Interviewer: Which surface of the target does this binder cover?

Designer: The target is a nuclear receptor 2C2-associated protein-like sequence from Phlebobranchia. The binder covers mostly loops and a few strand positions, where aromatic side chains lie among charged and polar ones. Every structure and change in binding here is computed, not measured.

Interviewer: The target reads: MSLIKSATNVRVSSVLNRDVKQYGKKYLFDNNEDTCWNSDQGDLQWIKIKLEQSCQVEHNLKLSVQFQGGFSSKHCHLELIYDGNIAATADCYPEDVNSMQTFNLKLSASSDLQLYDEVKINFKETTDFFGRVTIYSLDLTQL

The starting 63-residue minibinder reads: SEEAKRRRLQQLAFEFLLMARRAKREFGIEATFEGFYETLKPLMPEVSEEEFREAFDRIFGPR

Predicted structure:
Amino acid sequence: MSLIKSATNVRVSSVLNRDVKQYGKKYLFDNNEDTCWNSDQGDLQWIKIKLEQSCQVEHNLKLSVQFQGGFSSKHCHLELIYDGNIAATADCYPEDVNSMQTFNLKLSASSDLQLYDEVKINFKETTDFFGRVTIYSLDLTQL
Amino acid sequence: SEEAKRRRLQQLAFEFLLMARRAKREFGIEATFEGFYETLKPLMPEVSEEEFREAFDRIFGPR
């Protein structure tokens, strides 16, 4: 079950030159290999996905992501959030390549919260010296 | 310095990538190593062909 299809709102940390028409968040989900979200330079890039309905922490997630080689993240840290509080976290460690990469995420509970309605993906250890991240495609599925 | 060289090469490669992506979208033109090298080598004569190949393969390697 894709969490993206139940998203009510998606926000990103930045967009290259603030040019949302060319590089905006919508290209994360359009299944077009010629379009992408390009972040601007910076220390901390992220994507926040607000869900229409809450999901249960007990269910694992699968992340599918396609970076642009040279402008990727070697450590994705996910925070599963309910009402502003972190209910669980997950981590994966992508390769700096152009191919689609899929990760079965193991959720680590951070509190007694059983639900989340927002996912924040933090892109740590960026491979670009200026901290830019380029993503052609992203999906989160509940397993 | 080596760090300054690597940073400048990465910046030029990013600009080339944006241009190459536009060319593919609008004209169906695929980037080639030869085009990458011919474009960037005059701007950075101190960068070796092997270094350009590594940069090109990282950016335009298979999906």

Each mutant is compared with the incumbent, the best design so far. What happens with F14K and R58E?

Designer: Together they are predicted to diminish binding sharply, leaving no reliable pose. The binder's F14, in helix 1, sits against target L16, F71 and R132, while its R58, in helix 3, pairs with target D96. Both replacements plausibly bring like charges together.

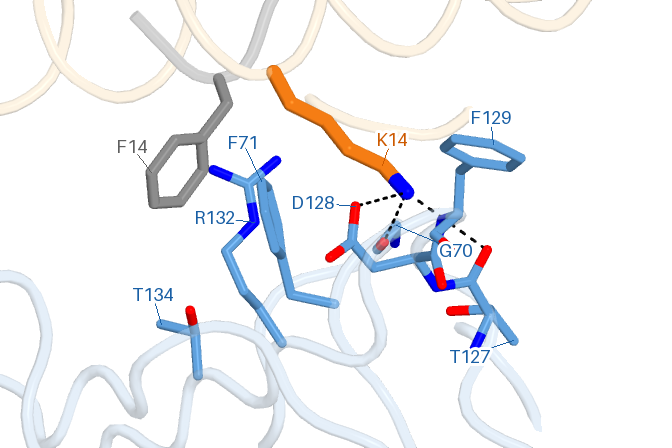
F14K near target F71 and R132, with the old side chain gray, the new one orange and target residues blue. In every panel, a dashed line is a polar contact in that particular model; a bond that most other predictions lack is treated as absent in the text.

Interviewer: And F14Q with R63D?

Designer: This mutant is predicted to bind far more weakly, and its placement is uncertain. Glutamine removes the ring at 14. The binder's terminal R63 forms a salt bridge with target E33 and a hydrogen bond with target Y136; aspartate might repel E33 instead.

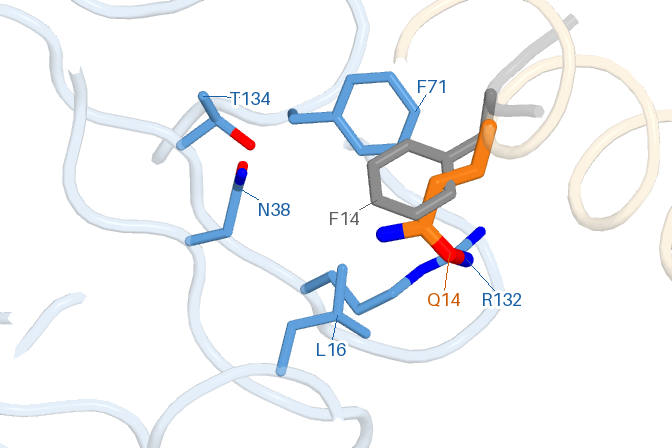
F14Q beside target L16, F71 and R132.

Interviewer: What about L18V and R25G?

Designer: Predicted binding hardly moves. Shortening L18 gives up packing against target L16 and most of that against target Y23, and glycine loses a glancing contact with target D34. Both helix 1 positions seem peripheral.

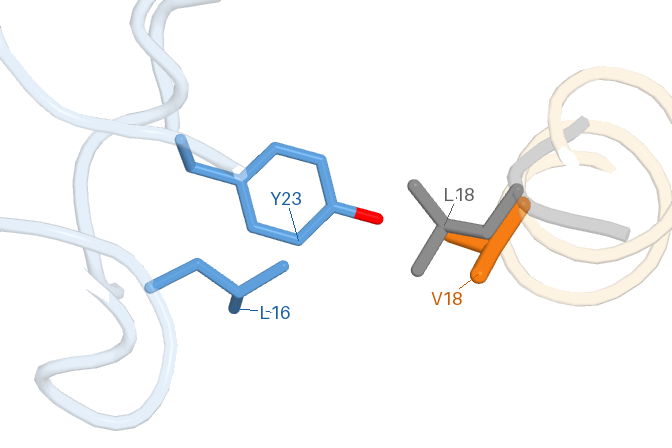
L18V beside target L16 and Y23.

Interviewer: How do R21K and R25H fare?

Designer: They are computed to be neutral. R21 only brushes the target, whereas lysine packs and hydrogen-bonds with target Y136, to no evident net benefit. Histidine at 25 makes no lasting contact.

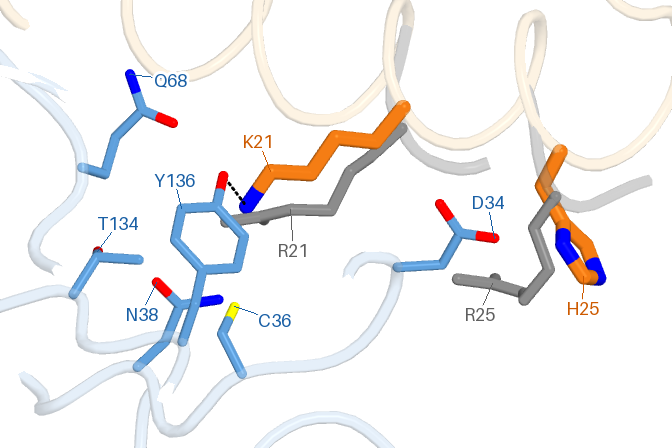
R21K and R25H near target D34, N38 and Y136.

Interviewer: And R6S with R63K?

Designer: Binding is predicted to stay about level. Serine loses R6's contact with target F129. Lysine lets go of target Y136 but keeps the salt bridge to target E33, suggesting that either positive side chain serves there.

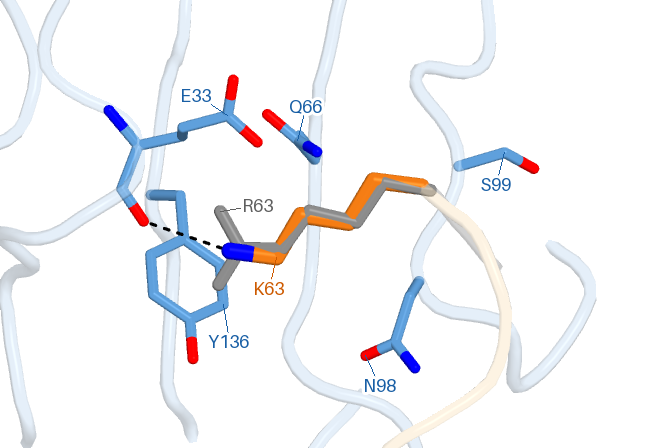
R63K near target E33 and Y136.

Interviewer: What do I59V and R63E do?

Designer: They are predicted to weaken binding greatly, with no dependable pose. The backbone of I59, in helix 3, hydrogen-bonds to target Q68 and N98. Valine could in principle keep those bonds, so I suspect the acid facing target E33, though the mutations aren't separated.

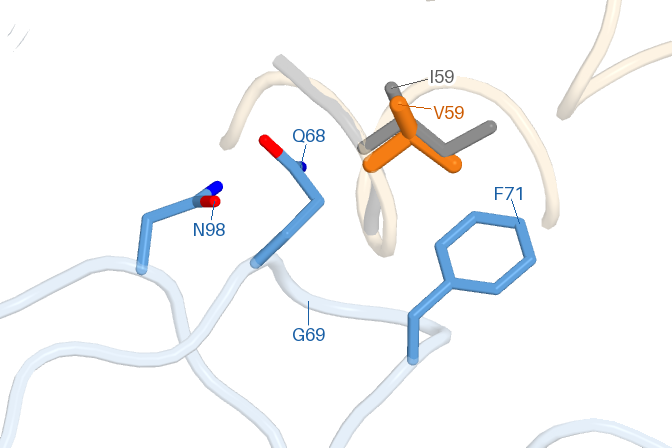
I59V near target Q68, F71 and N98.

Interviewer: What about F14L and K24N?

Designer: The pair is computed to be highly unfavorable, and the binder finds no clear position. Leucine is hydrophobic but lacks phenylalanine's broad face. Asparagine also removes the charge that pairs K24 with target D34.

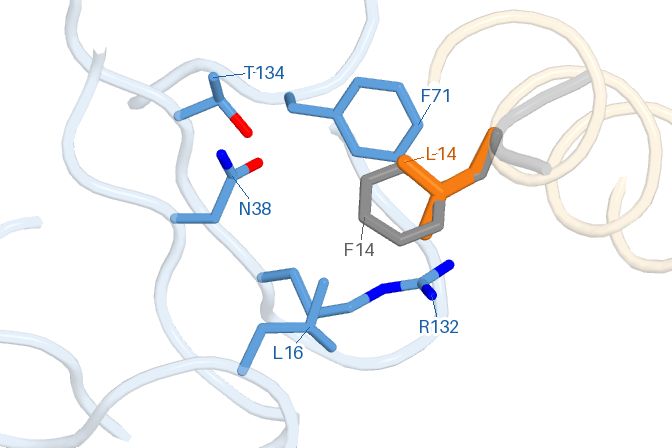
F14L among target L16, F71 and R132.

Interviewer: And F14W with R25F?

Designer: This mutant is predicted to bind about as tightly as the incumbent. Tryptophan keeps the packing against target L16, F71 and R132, so a larger ring apparently fits. Phenylalanine at 25 stays clear of the target.

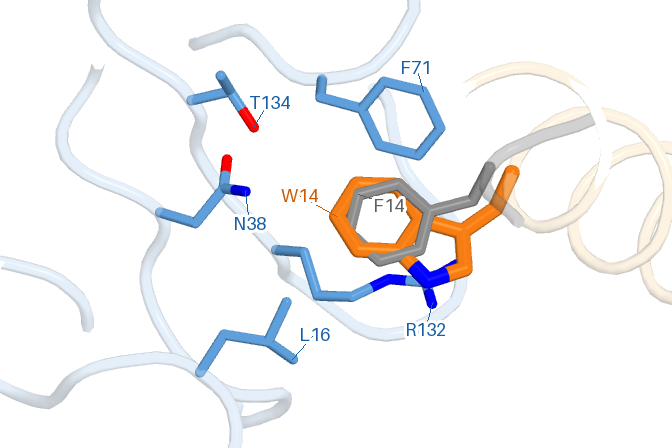
F14W among target L16, F71 and R132.

Interviewer: How do Q11R and G61N turn out?

Designer: They are predicted to diminish binding severely, and no convincing complex emerges. Q11 hydrogen-bonds to target R132, which another arginine could repel. G61, in the binder's tail, bonds through its backbone to target N98, perhaps in a shape that suits glycine.

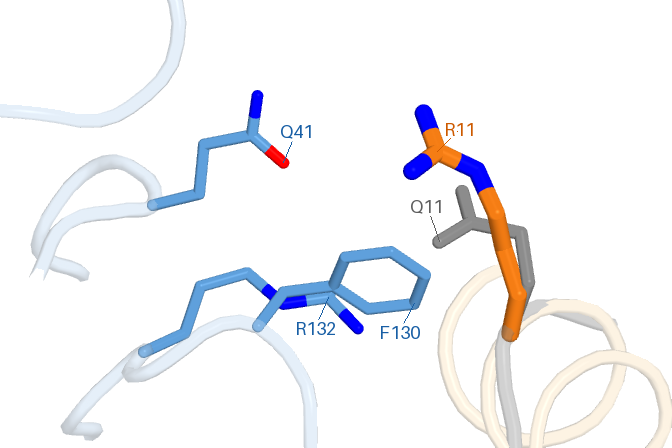
Q11R, laid onto the earlier design's pose, near target F130 and R132.

Interviewer: What about Q10F and F60Q?

Designer: Much weaker binding is predicted, without a trustworthy pose. Q10 hydrogen-bonds to the backbone of target G70 and F129, where a ring may be too bulky. F60 only grazes target N98, but might support the binder's own fold.

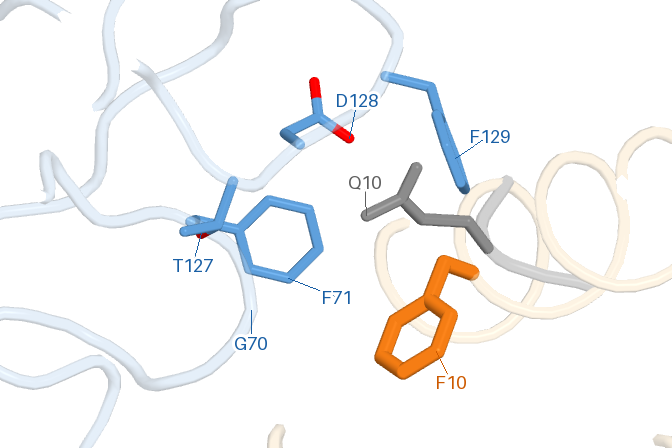
Q10F near target G70, F71 and F129.

Interviewer: And R7M with F14Y?

Designer: These are predicted to boost binding greatly, and the mutant becomes the incumbent. Methionine packs against target F129 and F130, where arginine reached only F129; a flexible nonpolar chain plausibly suits those rings. Tyrosine keeps the packing on target L16, F71 and R132 while adding a hydroxyl. Neither mutation can take sole credit.

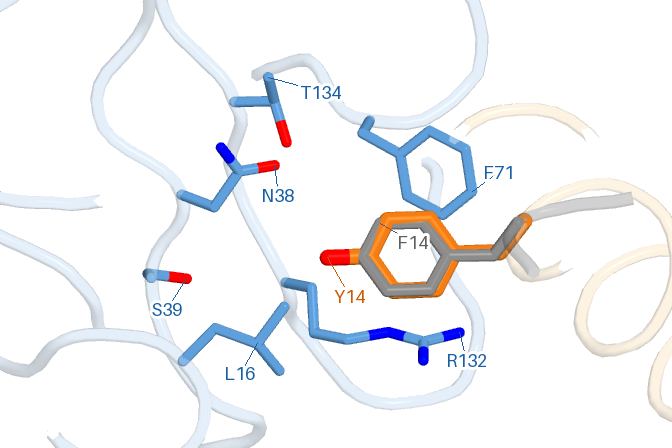
F14Y among target L16, N38, F71 and R132.

Interviewer: What happens with E3R and Y14T?

Designer: This mutant is predicted to bind far more weakly, with its placement unresolved. E3 merely skims target F129, so the likelier cause is threonine, too small to span target L16, F71 and R132.

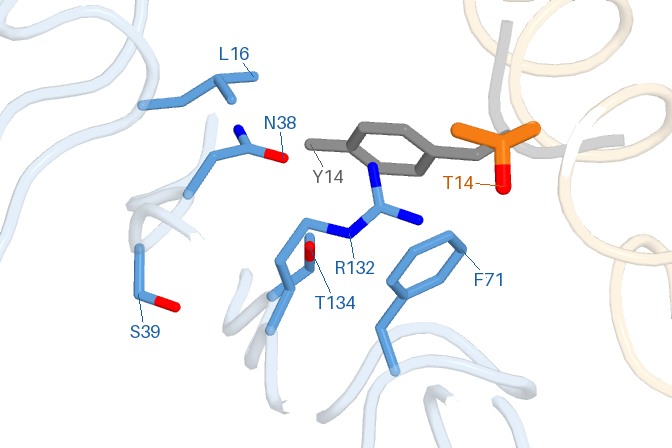
Y14T among target L16, F71 and R132.

Interviewer: And Q11E with Y14L?

Designer: The combination is computed to be strongly unfavorable. Glutamate gains a salt bridge to target R132 and packs on target F130, but leucine retains only target F71, losing L16 and R132. The new charge pair seemingly cannot replace the ring.

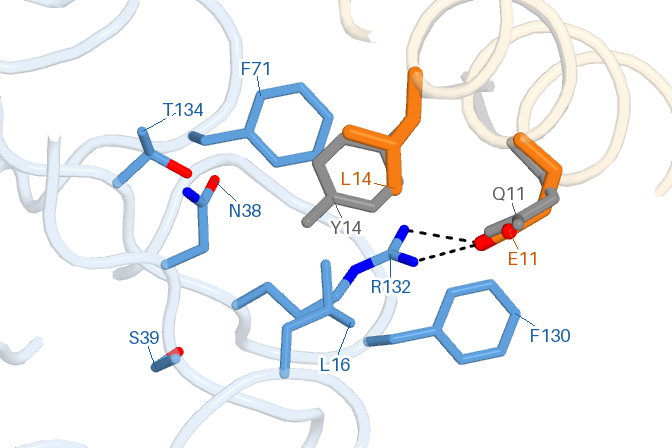
Y14L and Q11E near target L16, F71, F130 and R132.

Interviewer: What about R6H and M7L?

Designer: They are predicted to weaken binding substantially. Histidine loses target F129, but so did serine at 6, harmlessly. Leucine still meets target F129 and F130, while the binder's Q10 slips off target F71. The contacts don't explain so large a drop.

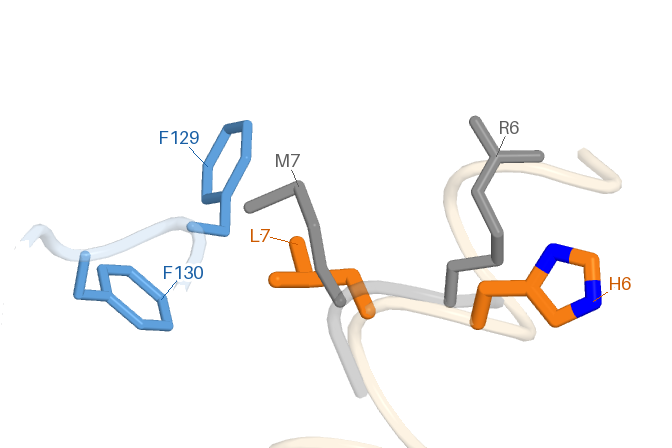
M7L and R6H beside target F129 and F130.

Interviewer: How do Y14I and I59Y fare?

Designer: Predicted binding is far weaker, and no pose is credible. Isoleucine removes the ring at 14, and tyrosine may crowd the spot where I59 rests on target F71.

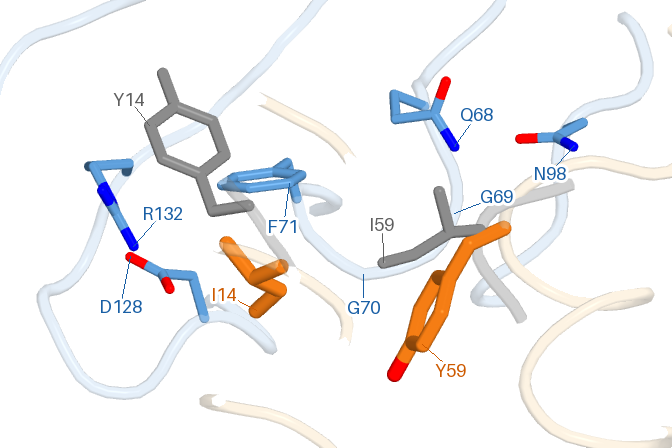
Y14I and I59Y near target Q68, F71 and R132.

Interviewer: And L17F with I59L?

Designer: These are computed to be very unfavorable. Phenylalanine at 17 keeps target Q68 but loses target F71, as does the binder's Q10. Leucine at 59 keeps F71 but drops the backbone bond to target N98. Side-chain shape seems to matter here.

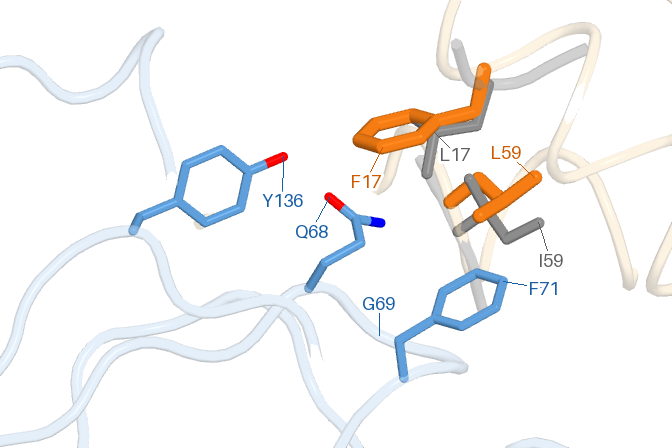
I59L and L17F near target Q68 and F71.

Interviewer: What do R58Y and P62E do?

Designer: They are predicted to diminish binding steeply. Tyrosine packs along target G69 and G70 and hydrogen-bonds to target D96, but the salt bridge there is gone. Position 62 hardly touches the target either way. The binder's Q10 and L17 leave target F71, and its R63 loses the salt bridge to target E33, so the local gains may come at the wider interface's expense.

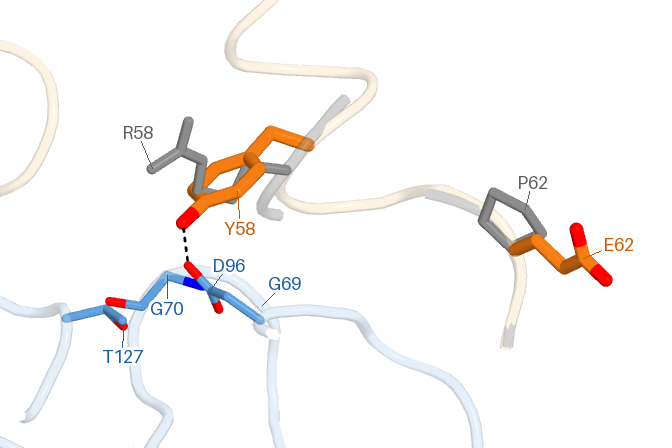
R58Y and P62E near target G69, G70 and D96.

Interviewer: And Q10A with A23I?

Designer: They are predicted to strengthen binding, and this mutant becomes the incumbent. Alanine gives up glutamine's hydrogen bonds to the target backbone, but packs on target F130 and bonds through its own backbone to target R132. The binder's E3 and Q11 settle against target F129 and F130, although Q11 loses its bond to target R132 and K24 its salt bridge to target D34. A small residue may let the helix seat differently. Binder position 23 makes no lasting target contact, so any effect of isoleucine is probably indirect.

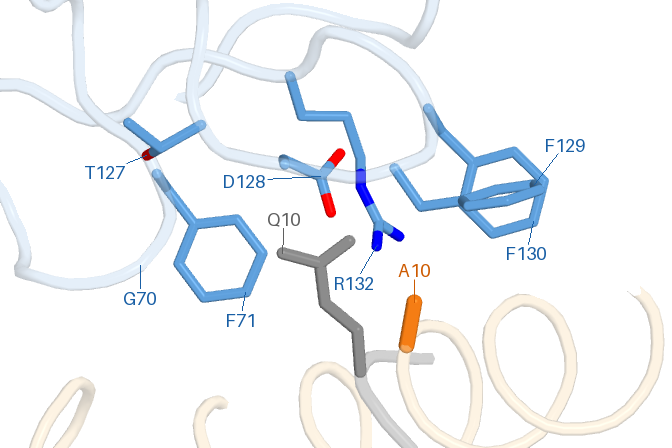
Q10A near target F71, F129, F130 and R132.

Interviewer: Which design comes out best overall?

Designer: That one, carrying R7M, Q10A, F14Y and A23I. It is predicted to bind far more tightly than the start, with a confidently modelled interface in which Y14 and R21 also hydrogen-bond to target N38.

Its sequence is: SEEAKRMRLAQLAYEFLLMARRIKREFGIEATFEGFYETLKPLMPEVSEEEFREAFDRIFGPR

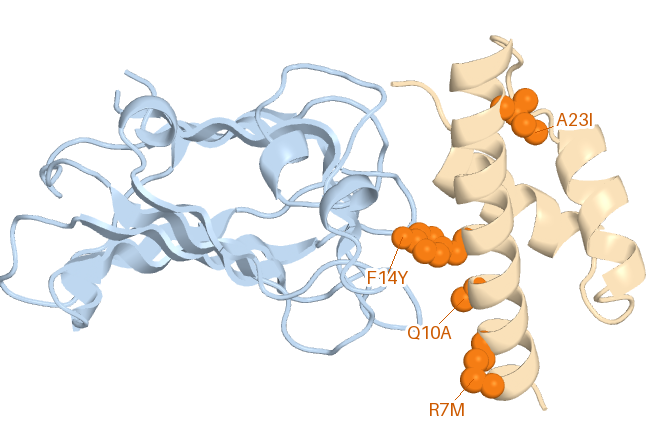
The final complex, with the target pale blue, the binder pale orange and side chains that differ from the start as orange spheres.

Interviewer: So what does this target want from a binder?

Designer: The predictions favor an aromatic ring at binder position 14, against target L16, F71 and R132, with tyrosine in the best design. They favor methionine at 7 and alanine at 10 against the target's F129 and F130 loop, and keeping L17 and I59 beside target F71. Positive side chains at 58 and 63 suit target D96 and E33, and G61 supplies a backbone bond to target N98. Position 25 tolerates variety.

They disfavor nonaromatic residues at 14, acids at 58 or 63, a bulky ring at 10 and arginine at 11. Since mutations came in pairs, each preference is an inference, best supported at position 14.